# Side-chain replacements in a nanobody against alpha-ribazole phosphatase

A phenylalanine on a strand of alpha-ribazole phosphatase, from Gammaproteobacteria, lay at the centre of this nanobody's modelled site, among loops and helices bearing charged side chains.

Target sequence: MPAHTTTTVDLIRHGEPVGGRRYRGQLDDPLSEKGWRQMREAVGDHSPWNAIVSSPLQRCAAFAEELAARHGLPLHFDARLMEIGFGAWEGRTAEELLAEDPQRLADFWRDPLHHTPPGAETLPAFRDRVTAGWNELLERHTGQHVLVVGHAGMMRMIIREVLAMPLDKMFRLQVGNAAITRIRVDGCGAEALPQLVFHDGRL

Starting nanobody (VHH) sequence: QWQLVESGGGLVQAGGSLRLSCTASGFISDFLMVGWYRQTAGNEREWVAFIASSGYTRYADSVKGRFTISRDNAKNTVYLQMNSLKPEDTAVYYCAATDKKYYAQSWGQGTPVTVSS

This is the structural model for those sequences.
């Protein structure tokens, strides 16, 4: 039987950033007023967490700091949990990219493993750093309940790891602004048994 | 691999100042992010400040206006200037950095700061 230790992780995607819909990757836009409301409404008065871990990008970090201060929680930043780098696509809208090269955008969504945007992070490189951050988080917070403030791509990657999904299928997961996912891990190390408790659910 | 060394800690009277340094040595491409944390006995590490490769900085509410984080890229060094120190700032201060190219993380060994009244 696995160990009796249970680690619980809530992942929350940042709210809507300023500037409308764009491929942001690691472009460091702050939260919009709407994004702040989305985050505050998603969390409400809930505070089941022992600690908060956040991407250092502003759209995550700003809310993580507010929430940690409100509840007196330890706060850590982990750059391995930043969004996938989109390289030359950063700051661009889908419309702009389609105008330049309609096939490239279609190719990426059809087969993201083999159609890396120029200067962007490959899916395997993104997987490697996110799973390293995820595994260290689980080790450091064994037996605790932790909130992770992050991004859609990073959450897709963690959920993909938990469910053992093929890497090229991670975009089958939709992750809306302020969406919350709960993962529970029984045991630790090689004996760990991760489970997706809910995706896009409520605290 | 690469290592972080903190320096500049020590004993200081309340109201005084200290400047902590965090220097990287070994094989590092560039800093993606450098953070300062502090820890008192019996408590978990508390985030103090960070600086990102873009130059963007953030500070915990407890230190805003008193502490300033900065970096000197030529020396692979990040500084934490601590002014108007209070007895509550007494802790072991750790720096943590993430390498830009490989996302490797490292922590320093810590430098103790004692603020006496």
């Amino acid at each position: 039987m696995p160990a009796h230790t249970t680690t619980t992780v809530d992942l929350i995607r940042h709210g809507e950033p300023v500037g409308g819909r764009r491929y942001r990757g690691q472009l460091d836009d702050p939260l919009s007023e709407k994004g702040w409301r989305q985050m505050r409404e998603a969390v409400g008065d809930h505070s089941p967490w022992n600690a908060i871990v956040s991407s250092p990008l502003q759209r995550c970090a700003a809310f993580a700091e507010e929430l940690a201060a409100r509840h007196g929680l330890p706060l850590h930043f982990d750059a391995r949990l930043m969004e996938i780098g989109f390289g030359a696509w950063e700051g661009r809208t889908a419309e702009e990219l389609l105008a330049e090269d309609p096939q490239r955008l279609a190719d990426f969504w059809r087969d993201p493993l083999h159609h890396t945007p120029p200067g962007a992070e490959t899916l395997p490189a993104f997987r490697d750093r996110v799973t390293a951050g995820w595994n260290e988080l689980l080790e450091r917070h064994t037996g605790q309940h932790v909130l992770v403030v992050g991004h859609a791509g990073m959450m897709r990657m963690i959920i993909r790891e938990v469910l053992a999904m093929p890497l090229d299928k991670m975009f089958r997961l939709q992750v809306g602004n302020a969406a919350i996912t709960r993962i529970r891990v029984d045991g630790c190390g090689a004996e760990a048994l991760p489970q997706l408790v809910f995706h896009d659910g409520r605290l | 691999q690469w290592q972080l060394v903190e320096s500049g800690g020590g004993l200081v009277q309340a109201g005084g100042s200290l400047r902590l340094s965090c220097t990287a040595s070994g094989f590092i491409s560039d800093f993606l992010m450098v953070g300062w944390y502090r820890q008192t006995a019996g408590n978990e590490r508390e985030w103090v400040a960070f600086i990102a490769s873009s130059g963007y900085t953030r500070y915990a509410d407890s230190v805003k206006g008193r502490f300033t984080i900065s970096r000197d890229n030529a020396k692979n060094t990040v500084y934490l200037q601590m002014n108007s120190l209070k007895p509550e700032d007494t802790a072991v201060y750790y720096c943590a950095a993430t390498d830009k190219k490989y996302y490797a993380q490292s922590w320093g060994q810590g430098t103790p700061v004692t603020v006496s009244s």

That residue, target F77, met binder M33, Y37, W47 and F50. Numbering runs sequentially along each chain and follows no antibody scheme. The structures and the effect of each change were computed, not measured. Each variant was built from and compared with the template, the best design up to that point.

## Y103Q

The verdict on Y103Q was sharply reduced predicted binding. In CDR3, the tyrosine had hydrogen-bonded to target Q26 and rested against A79, R80 and R129. The glutamine variant could not be placed reliably, which suggested that a slimmer polar side chain was no substitute for the ring.

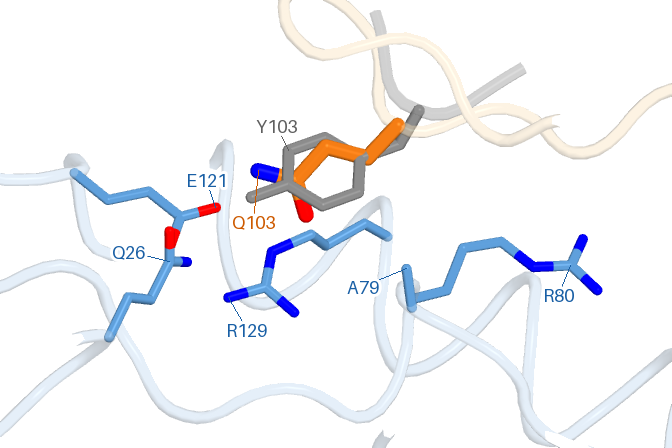
Y103Q, with the old side chain in gray, the new one in orange, and target Q26, A79, R80 and R129 in blue. These views use one predicted model apiece and draw its polar contacts as dashes; the text counts only contacts that most of the models share.

## M33W

M33W was assessed, and the binder was predicted to fall far short of the template. This CDR1 methionine had nestled against target P56, F77 and A79. No dependable arrangement emerged with tryptophan, whose rigid rings may have been too bulky for the space.

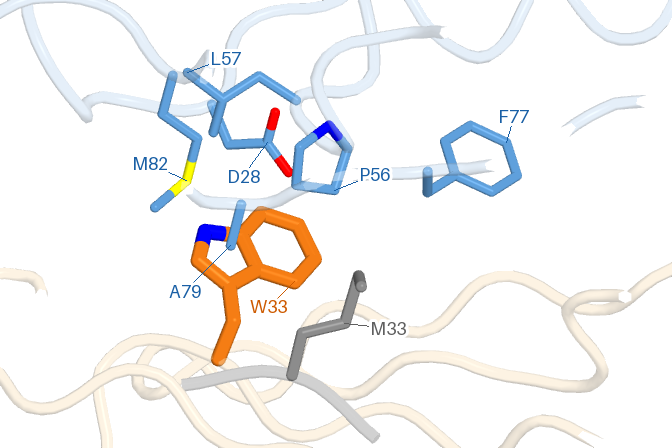
M33W beside target P56, F77 and A79.

## L32D

L32D was a large loss for predicted binding. The CDR1 leucine had covered target A79 and M82, and aspartate left the binder's placement uncertain. Burying a charge against these nonpolar residues was probably costly.

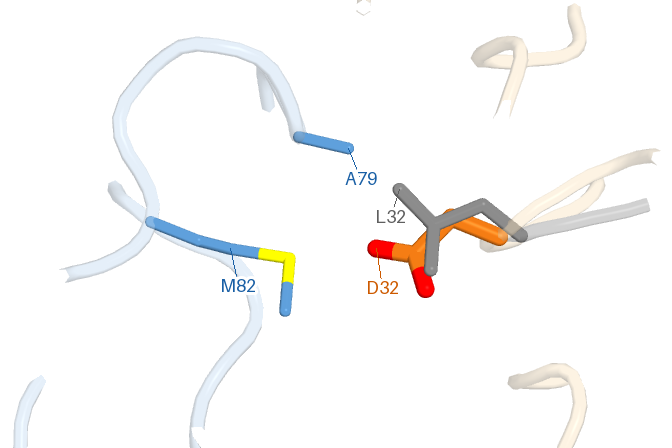
L32D laid onto the template's pose, with target A79 and M82.

## L32I

For L32I, the verdict was essentially unchanged predicted binding, so leucine stayed. Isoleucine kept the contact with target M82 but gave up A79. Set beside the aspartate result, this implied that nonpolar character mattered more than exact shape.

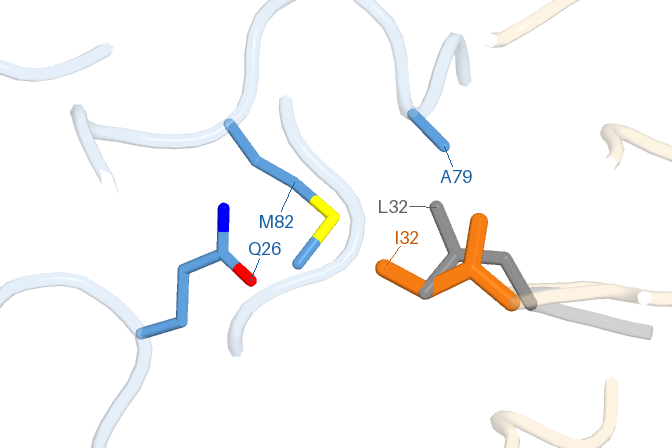
L32I near target Q26, A79 and M82.

## A52Q

On assessment, A52Q outperformed the template in predicted binding and was carried forward. The CDR2 alanine had made no consistent contact, whereas glutamine hydrogen-bonded to the backbone of target P56. Its longer side chain apparently brought an amide within reach of that loop.

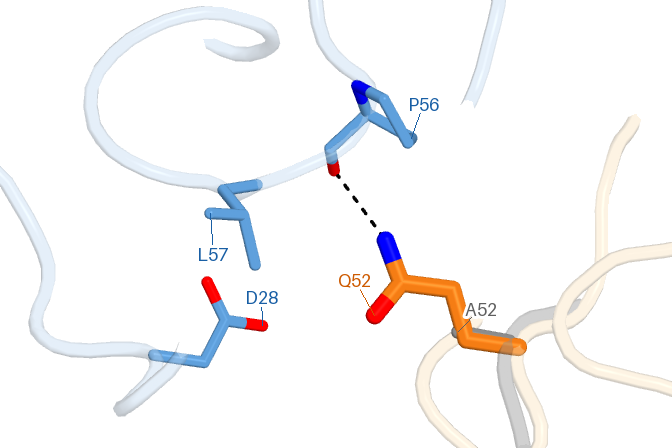
A52Q with target D28, P56 and L57.

## Y56F

Y56F was a large gain for predicted binding and joined A52Q in the template. Without its hydroxyl, this CDR2 ring lay against target D28 instead of Q58. Binder M33 picked up target D78, binder E44 reached target P74, and binder T98 shifted from target A79 to R80.

The salt bridge from binder K64 to target E65 disappeared, as did the hydrogen bond from binder Y103 to target Q26. The benefit may therefore have come from a broader resettling of the interface.

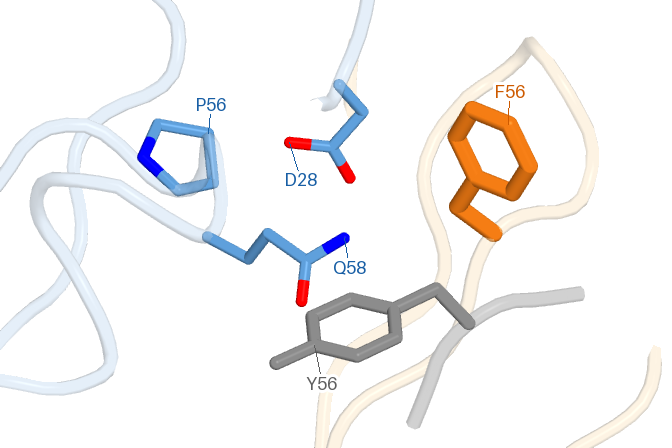
Y56F among target D28, P56 and Q58.

## R58G

The computed verdict on R58G was much weaker binding. The CDR2 arginine had lain along target A61 and A62 and formed a salt bridge with E65 on the same helix. Glycine offered neither packing nor charge, a likely reason why no trustworthy complex resulted.

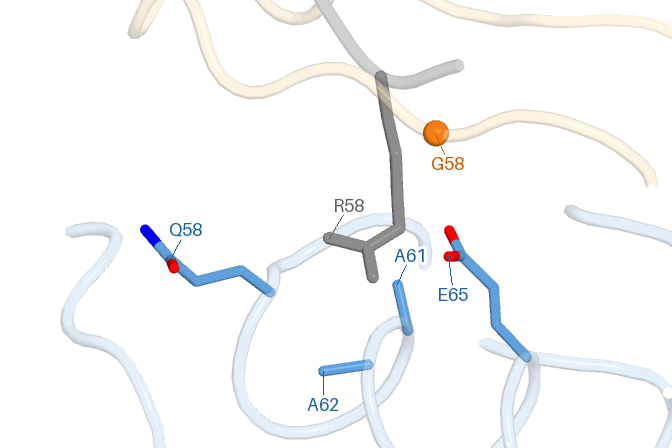
R58G next to target A61, A62 and E65.

## Q105Y

When Q105Y was assessed, predicted binding fell far below the template's. The CDR3 glutamine by then only grazed target R80, E136 and R140. The tyrosine variant had no well-defined placement, perhaps because a large ring fitted this charged patch poorly.

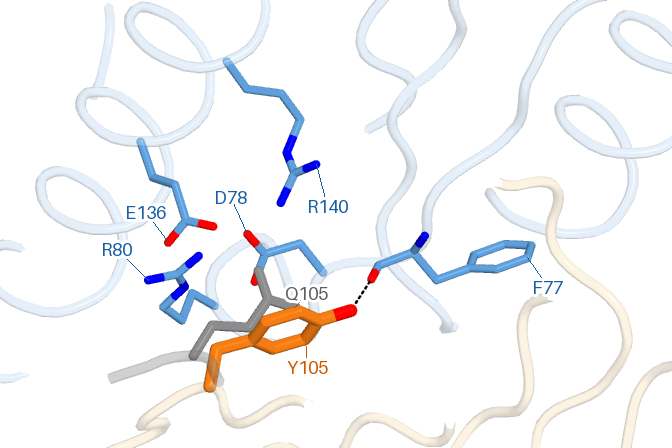
Q105Y with target R80, E136 and R140.

## F50I

F50I was a heavy loss for modelled binding. The CDR2 phenylalanine had spanned target P56 and F77, but isoleucine reached only F77. Among other shifts, binder Q52 lost its packing against target P56, and binder F56 moved from target D28 to Q58. The shorter, branched side chain seemed to unsettle its neighbours.

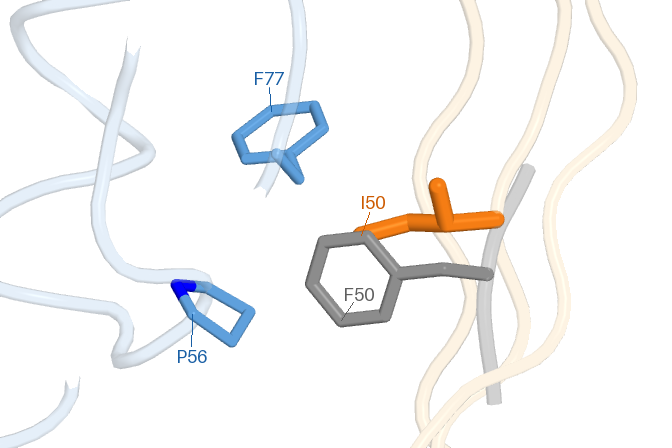
F50I beside target P56 and F77.

## Q105E

The verdict on Q105E was improved predicted binding, and the replacement entered the template. Where glutamine had made only glancing contacts, glutamate formed a salt bridge with target R140 and a hydrogen bond to H76. Binder Y37 also gained a hydrogen bond to that histidine. These additions presumably outweighed the nearby negative charge of target E136.

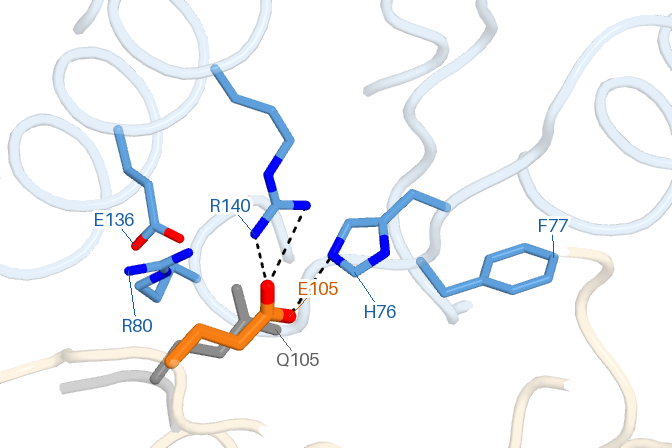
Q105E among target H76, R80, E136 and R140.

## F50M

F50M was assessed and was predicted to underperform the template by a wide margin. Methionine still touched target P56 and F77, so the local contacts did not explain the drop. Elsewhere, binder L32 lost target A79 while binder W47 gained target L75, among other exchanges. A flexible chain may have supported the interface less well than a flat ring.

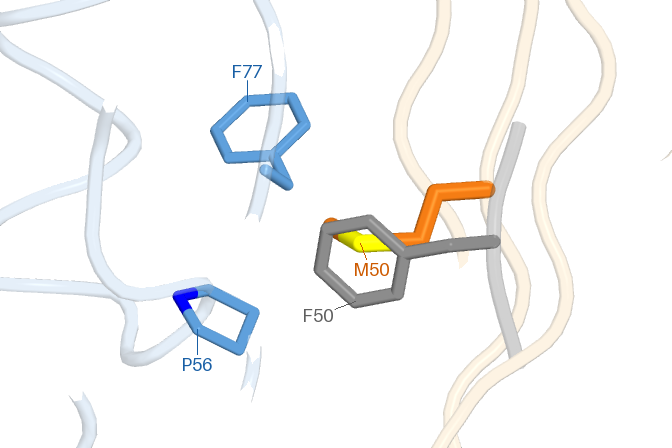
F50M with target P56 and F77.

## Q52A

Q52A was a large loss for expected binding. In this template the glutamine rested against target P56, and restoring alanine left no lasting contact there. Together with A52Q, this supported the value of reaching that loop.

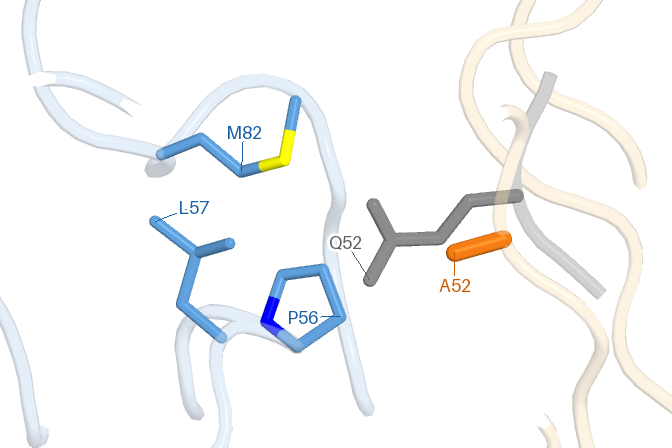
Q52A near target P56, L57 and M82.

## Y59L

The verdict on Y59L was little change in predicted binding, and tyrosine was retained. Either residue at this CDR2 position merely brushed target E65, so there was probably little to gain or lose.

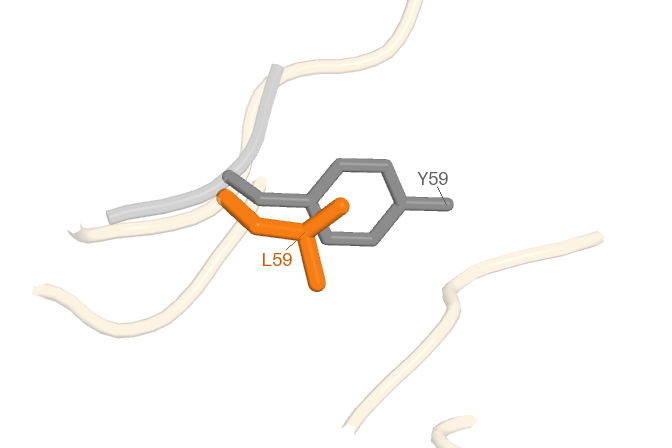
Y59L, with no target residue close enough to be drawn.

## T98D

Assessment of T98D put predicted binding below the template's. The CDR3 threonine had leaned on target R80. Aspartate formed a salt bridge with that arginine, touched target A79 and hydrogen-bonded to its backbone, but also sat near target D78. Repulsion between the carboxylates, or the cost of shedding water, may have exceeded the benefit.

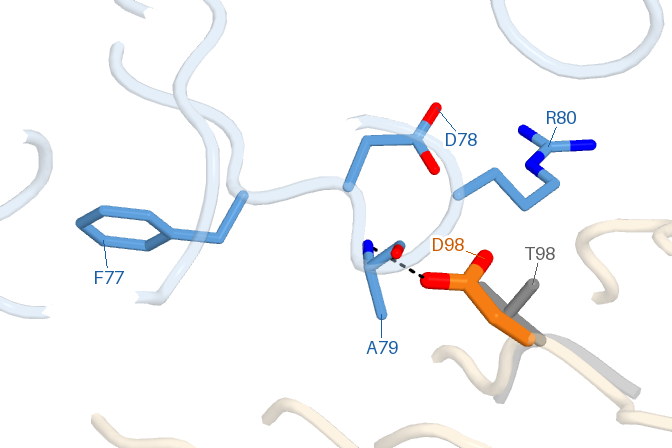
T98D beside target D78, A79 and R80.

## F56W

F56W was a loss for predicted binding. Phenylalanine now only skimmed target D28, and tryptophan did the same, leaving the decline unexplained by contacts. Since tyrosine had also fared worse, a compact ring without a polar group seemed preferable.

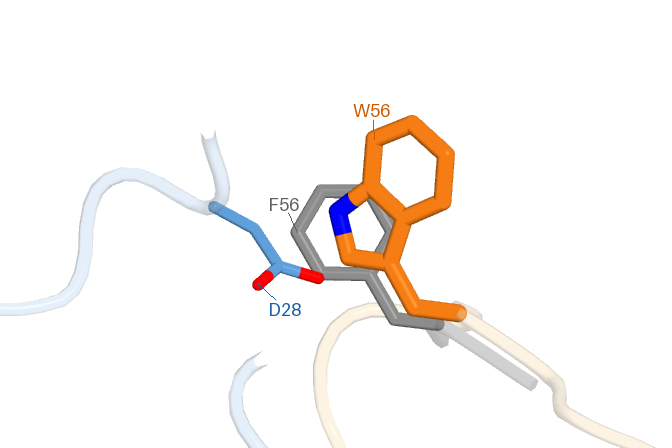
F56W next to target D28.

## F50R

For F50R, the verdict was greatly reduced predicted binding. Arginine kept target F77 and added a salt bridge with E65, but lost P56. Binder L32 and M33 both parted from target A79. The new ion pair apparently could not repay the lost nonpolar packing.

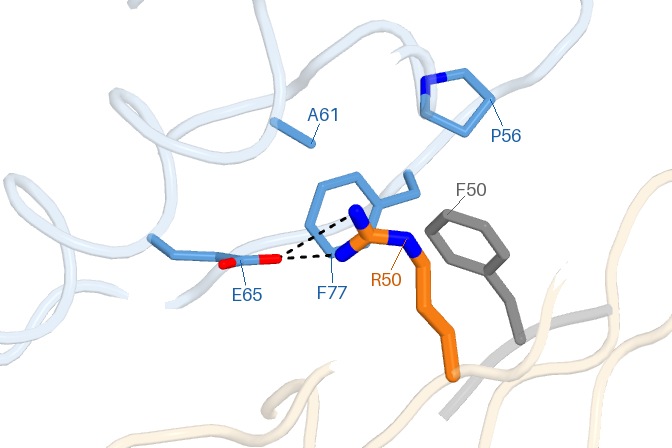
F50R with target P56, E65 and F77.

## T98I

T98I was assessed, and the binder was predicted to perform like the template, so threonine remained. Isoleucine preserved the contact with target R80 and added D78, to no evident advantage. The position seemed to accept a neutral branched residue more readily than an acidic one.

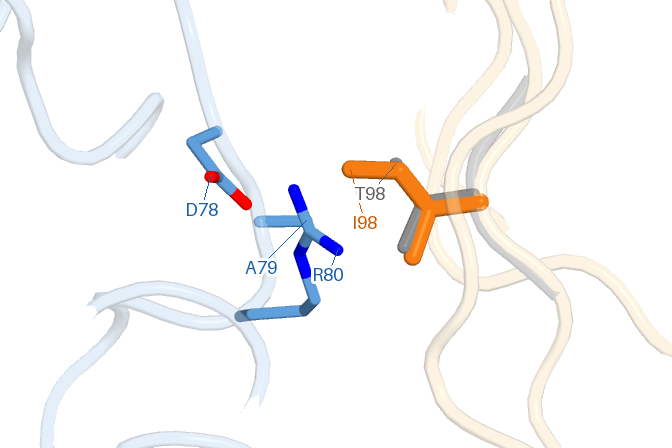
T98I near target D78, A79 and R80.

## A52Q, Y56F and Q105E together

The best design overall carried these three replacements and was predicted to bind far better than the start, with a confidently modelled interface.

Final sequence: QWQLVESGGGLVQAGGSLRLSCTASGFISDFLMVGWYRQTAGNEREWVAFIQSSGFTRYADSVKGRFTISRDNAKNTVYLQMNSLKPEDTAVYYCAATDKKYYAESWGQGTPVTVSS

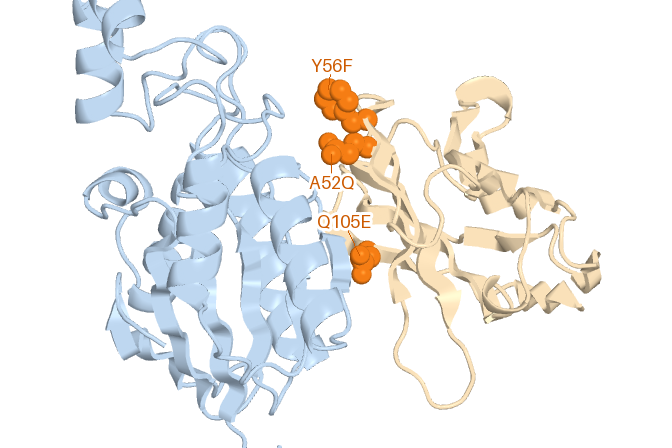
The whole final complex, with the target in pale blue, the binder in pale orange and side chains that differ from the start as orange spheres.

## What the target wanted from a binder

The predictions favored a closely fitted nonpolar core over target P56, F77 and A79. On the binder, that meant phenylalanine at 50, methionine at 33, and leucine or isoleucine at 32. Framework Y37 and W47 also met the target's strand, though neither was varied.

Around this core, they favored binder Q52 reaching target P56, an unsubstituted phenyl ring at binder position 56, and binder Y103 lying against target R80 and R129. Complementary charges suited the flanking helices, with binder R58 facing target E65 and binder E105 facing target R140. Binder positions 59 and 98 tolerated leucine and isoleucine, respectively.

The predictions argued against charge at binder positions 32 and 50, large rings at 33 and 105, tyrosine or tryptophan at 56, smaller residues at 50, 52, 58 and 103, and an acid at 98 beside target D78. An added salt bridge appeared worthwhile only where the surrounding packing and charges could accommodate it.